# Designing a minibinder for bacterial glycine cleavage system H protein

Target, glycine cleavage system H protein: MSYPDDRKYTDTHEWVIFDPEEATIGITDYAAHQLGELVYLELPDVGDRIEAGSECGVVESVKAANDVIAPISGEVTEINIAAVEEPKKVNDDPHGSGWLIKIKPDKPEQMRDLNNAAAYEELLGEE

Starting binder: SYEDKLEIFKEGGKMNHKLRKLAKAGELNEKKIEKIFDDFLKKTKKFDIKLVMESLEEIVKILKEQLKKKGLSEEYSELVEKVFEKEKKLKLN

All structures and binding outcomes here are computed, not measured, and may be mistaken.

## Round 1

Q: What does K35E do in the binder's second helix?

A: It leaves predicted binding about the same. Neither lysine nor glutamate keeps in contact with the target, and the starting design remains the baseline.

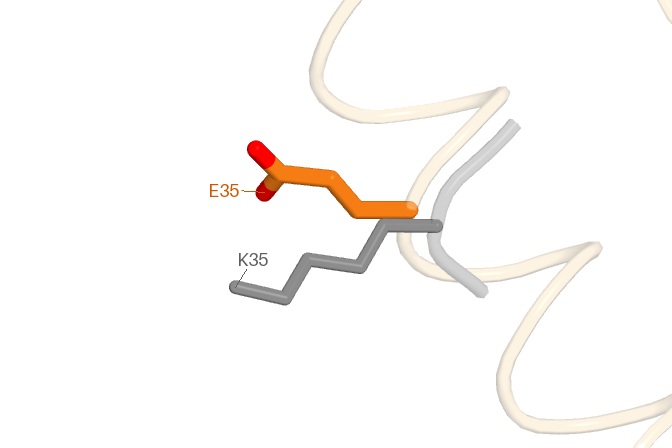
K35E, with no target residue near enough to draw; close-ups show old side chains in gray, new ones in orange and target residues in blue. Only one of the repeated predictions is pictured each time, with dashes for its possible hydrogen bonds; only those that persist from model to model count as bonds in the text.

## Round 2

Q: How does N16Y/H17E/I62F/K70N fare, in helices 1 and 3?

A: It is a far poorer predicted binder. In the baseline, N16 hydrogen-bonds to target E60, H17 meets target Y40 and E42, I62 rests against the target's E60 and K63–A65 stretch, and K70 pairs with target E55 and D67. The variant cannot be placed reliably, and no single mutation can be blamed.

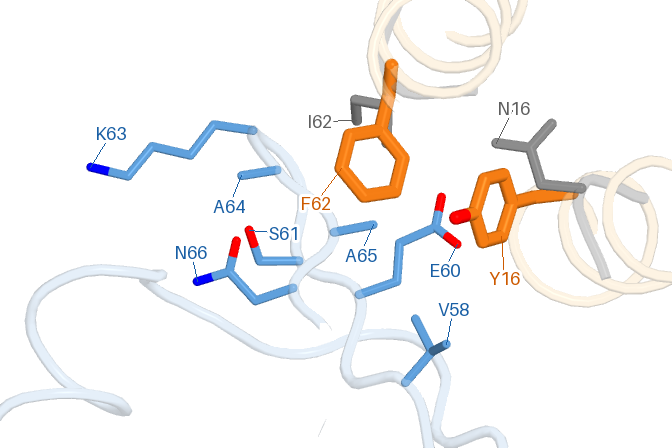
I62F and N16Y laid onto the baseline pose, near target E60 and K63–N66.

## Round 3

Q: What about R20W alone, in helix 1?

A: It comes out far behind in the prediction, with no dependable binding position. Arginine forms salt bridges with target E42 and E60. Tryptophan is bulky and uncharged, so it probably suits this acidic patch badly.

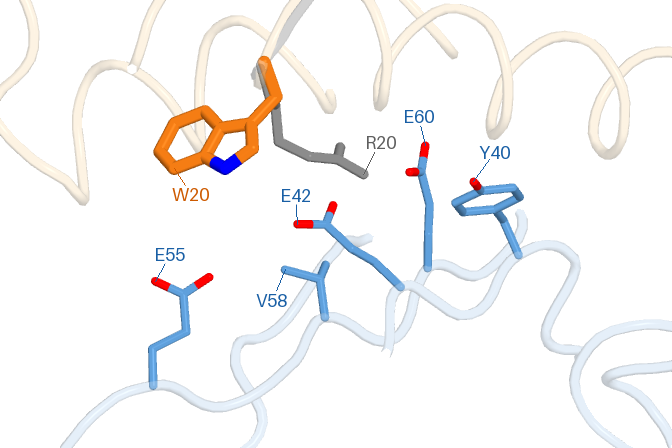
R20W laid onto the baseline pose, near target Y40, E42 and E60.

## Round 4

Q: What happens with H17E alone, in helix 1?

A: The result is a better predicted binder and becomes the baseline. Both side chains lie against target Y40 and E42, but glutamate hydrogen-bonds to Y40 where histidine bonded to E42. The new bond may outweigh the repulsion expected from E42's negative charge.

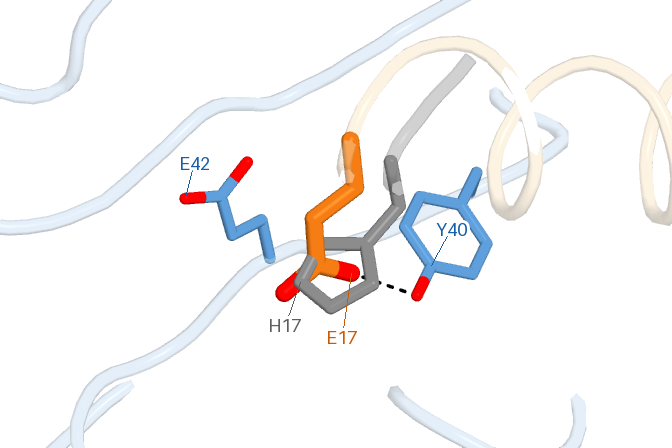
H17E beside target Y40 and E42.

## Round 5

Q: How does Q66F do in helix 3?

A: It comes out ahead in the prediction and is carried forward. Glutamine touched target A65 and hydrogen-bonded to D67. Phenylalanine gives up that bond but spreads across target V58, A65, N66 and D67, plausibly covering the nonpolar valine and alanine more fully. Binder K69 also regains a hydrogen bond to the backbone of target A65.

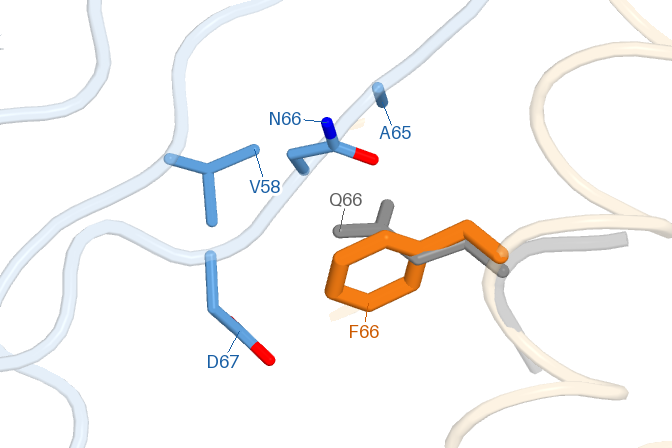
Q66F with target V58, A65, N66 and D67.

## Round 6

Q: Does E58Q, in helix 3, change anything?

A: The prediction is about level, so the baseline stays. Glutamate only grazes target V62, and glutamine brushes V62 and K63 just as lightly.

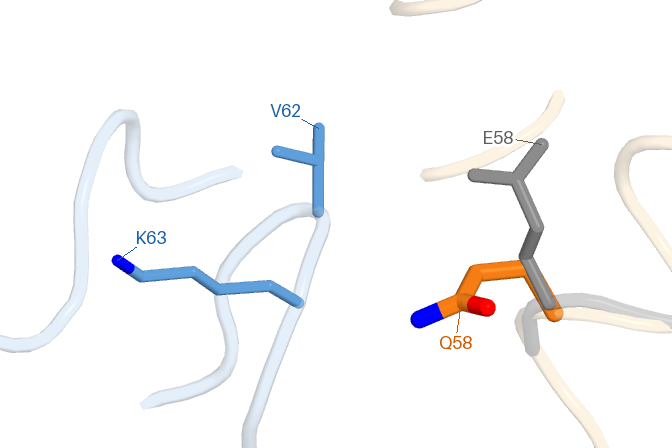
E58Q near target V62 and K63.

## Round 7

Q: Where does Y2H/K14M/E17N/R20Y, all in helix 1, land?

A: Far behind the baseline in the prediction. H2 keeps the hydrogen bond to target E37, M14 still leans on Y40, and N17 bonds to both Y40 and E42. Y20, however, loses arginine's salt bridges to target E42 and E60 and its contact with V58, although binder K21 now pairs with E42. Losing R20 is a likely cause, given round 3, but is not isolated here.

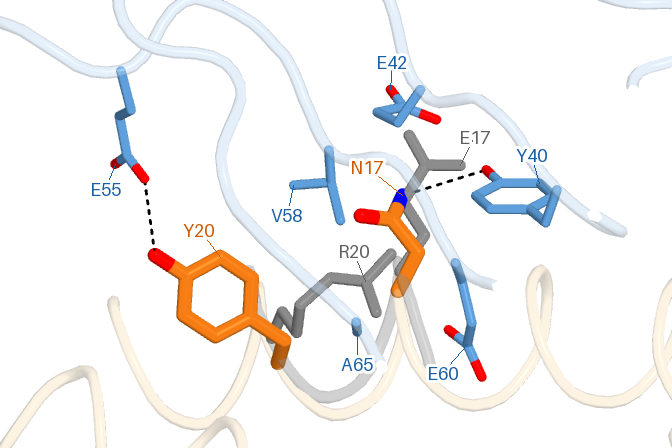
E17N and R20Y near target Y40, E42, V58 and E60.

## Round 8

Q: What comes of F47Y, in a binder loop?

A: Predicted binding hardly moves, and the mutation is not kept. With or without the hydroxyl, the ring has no lasting contact with the target.

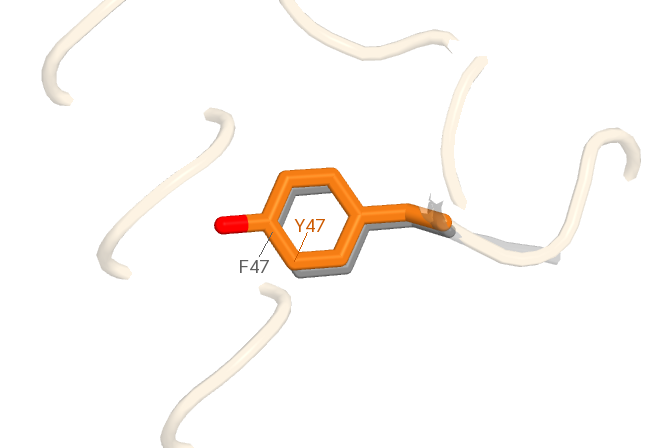
F47Y, with no target residue close enough to draw.

## Round 9

Q: And the charge reversal E57K, in helix 3?

A: It ties with the baseline in the prediction and is left out. Although this helix meets the target, neither side chain at position 57 engages it.

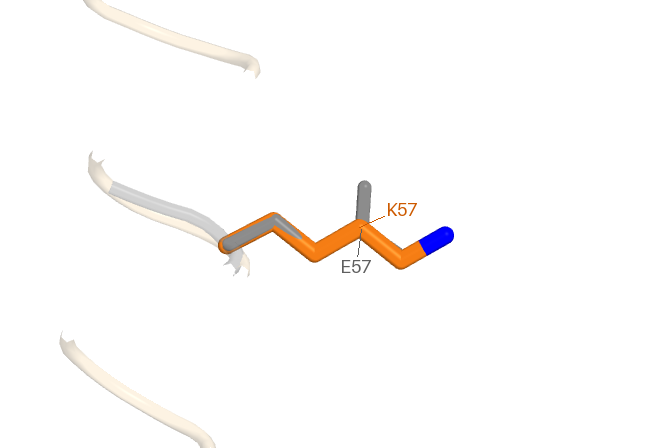
E57K, with no target residue in drawing range.

## Round 10

Q: How does L6K/K14Q/E17Q/K24R perform in helix 1?

A: This is a much poorer predicted binder. K6 adds a salt bridge to leucine's contact with target E37. R24 pairs with target E42 and D67, where lysine only skimmed D67. Q14 still touches target Y40, and Q17 keeps the hydrogen bond to it. These favorable-looking contacts do not explain the loss.

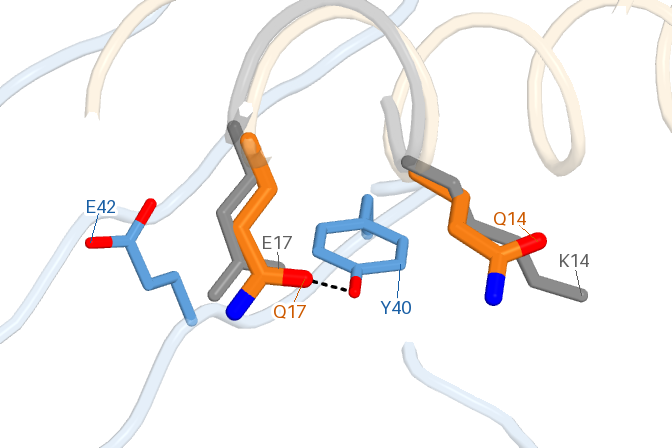
E17Q and K14Q beside target Y40 and E42.

## Round 11

Q: What is the effect of E65D, in helix 3?

A: There is no real change in the prediction, and the baseline stands. The side chain gets shorter and stays acidic, without a consistent target contact in either form.

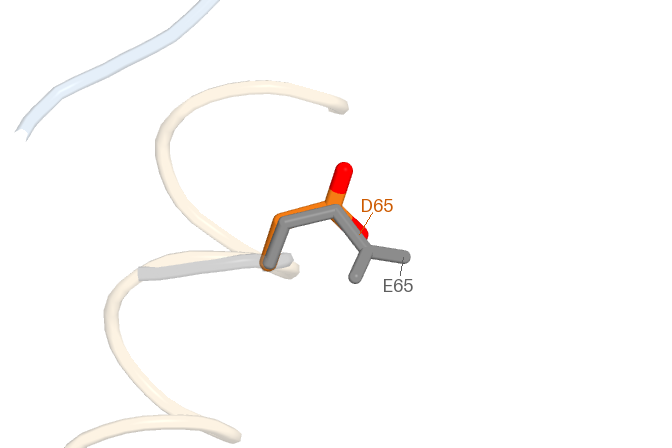
E65D, with no target residue near enough to show.

## Round 12

Q: What does L6A/G13A/E17T/R20W do to helix 1?

A: It falls far behind in the prediction, and its placement is uncertain. It shortens L6, which lay against target E37, enlarges G13 near target Y40 and E60, and replaces the E17 that bonded to Y40. R20W was damaging alone in round 3 and may suffice to explain this.

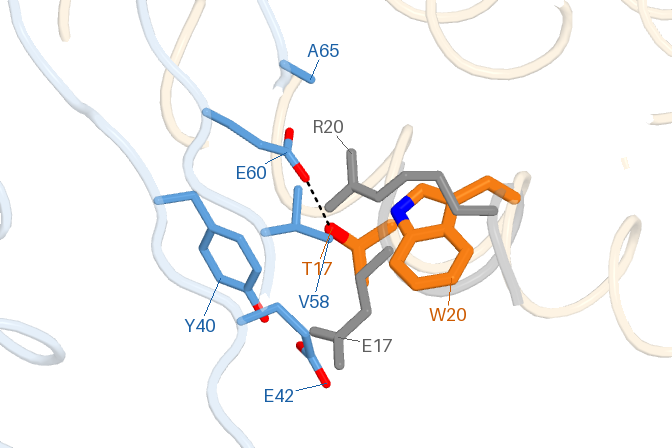
R20W and E17T near target Y40, E42, V58 and E60.

## Round 13

Q: How does E17K compare, in helix 1?

A: It is a poorer predicted binder. Lysine still lies against target Y40 and E42, but loses the hydrogen bond to Y40 and forms no salt bridge with E42. As in round 4, that bond seems to matter more than complementing the nearby charge.

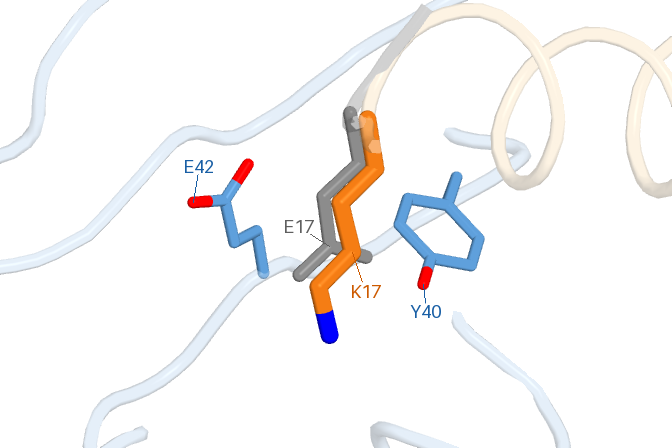
E17K beside target Y40 and E42.

## Round 14

Q: What follows from K10I, in helix 1?

A: The variant comes out far behind in the prediction and has no trustworthy pose. Lysine reaches out to hydrogen-bond with the backbone of target E85. The shorter, branched isoleucine side chain cannot donate that bond, which may account for the drop.

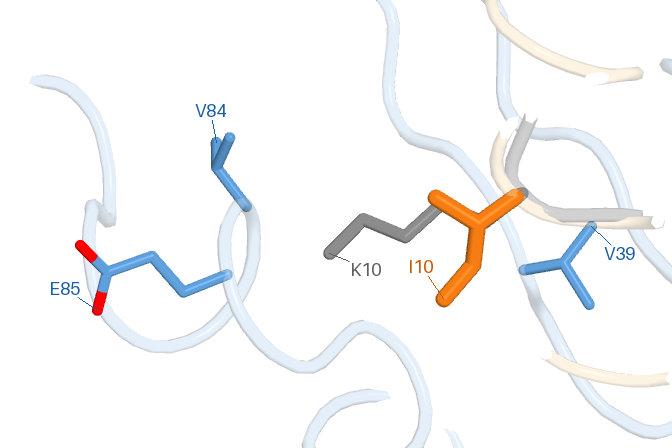
K10I laid onto the baseline pose, near target V39, V84 and E85.

## Round 15

Q: How does K14R/E58Q/L72Y/E87N fare?

A: It is a better predicted binder and takes over as the baseline. In helix 1, R14 rests against target Y40 as lysine did. Q58 now hydrogen-bonds to the backbone of target V62, while Y72 in a loop and N87 in helix 4 stay clear of the target, like the residues they replace. The new bond may help, but E58Q alone made little difference in round 6, so the credit belongs to the set.

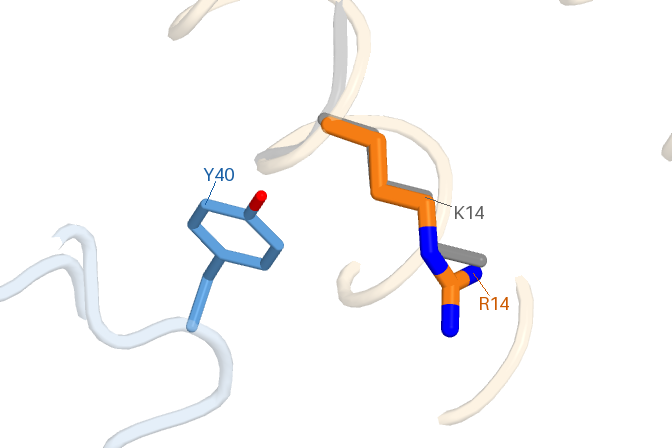
K14R beside target Y40.

## Round 16

Q: What does Y2H do alone, at the start of helix 1?

A: Predicted binding is essentially unchanged, so tyrosine stays. Histidine preserves the hydrogen bond to target E37 but loses the snug contact with it, which apparently contributes little.

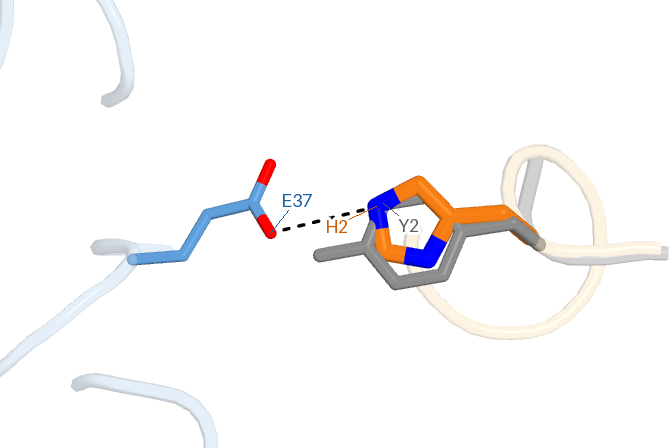
Y2H beside target E37.

## Round 17

Q: What about E17H/R20V/I62T/K69Y, across helices 1 and 3?

A: The prediction puts it far behind, with no reliable placement. It reverses round 4 and removes R20's charge. It also replaces I62, which fits against the target's V62–A64 loop, and K69, which hydrogen-bonds to target N66 and the A65 backbone. Any of these could contribute.

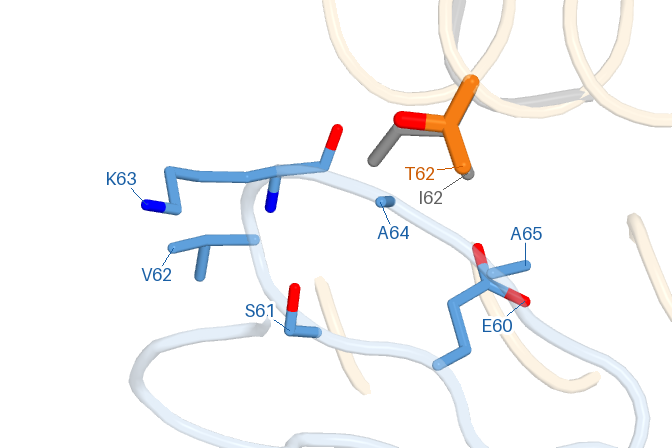
I62T laid onto the baseline pose, near target E60–A65.

## Round 18

Q: How does G13A do alone, in helix 1?

A: It comes out about even in the prediction and is not adopted. Alanine's methyl group settles against target Y40 and E60, which glycine scarcely reaches. Meanwhile, binder Q58 loses its bond to target V62 and binder K70 its close fit against D67, perhaps offsetting the gain.

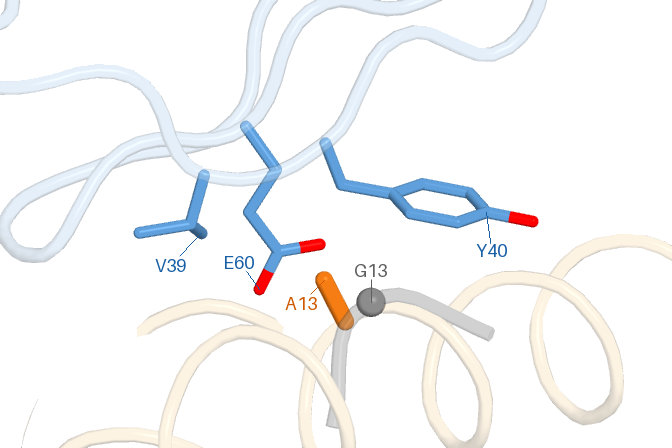
G13A with target V39, Y40 and E60.

## The final design

The best design is the round 15 baseline, carrying K14R/H17E/E58Q/Q66F/L72Y/E87N. It is a far better predicted binder than the start, and its interface is modelled with confidence.

Final binder: SYEDKLEIFKEGGRMNEKLRKLAKAGELNEKKIEKIFDDFLKKTKKFDIKLVMESLEQIVKILKEFLKKKGYSEEYSELVEKVFEKNKKLKLN

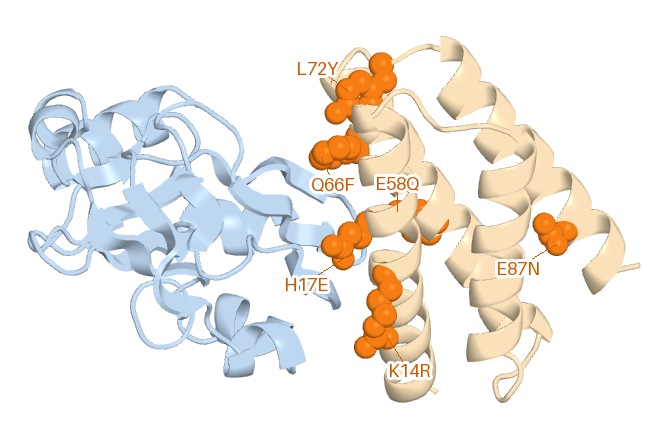
The final complex, with the target in pale blue, the binder in pale orange and side chains that differ from the start as orange spheres.

## What this target wants from a binder

The predictions favor a binder whose first and third helices meet an acidic surface with positive side chains and cover its small nonpolar patches.

In helix 1, they favor arginine at 20, bridging target E42 and E60, and lysine at 10, reaching the E85 backbone. Glutamate at 17, bonded to target Y40, is preferred over histidine or lysine. Binder Y2 and L6 meet target E37, F9 covers V39 and V62, R14 lies against Y40, N16 bonds to E60, and K24 pairs with E55.

In helix 3, they favor phenylalanine at 66 over target V58 and A65. Around it, binder I62 fits the target's V62–A64 loop, Q58 bonds to the V62 backbone, K69 bonds to A65 and N66, and K70 pairs with E55 and D67. Binder positions 62, 69 and 70 were changed only in groups, so their individual needs are less certain.

The predictions argue against replacing R20 with an uncharged residue, putting isoleucine at 10, or assuming that extra salt bridges will help. Single changes away from the interface, at binder positions 35, 47, 57 and 65, offer no clear predicted gain.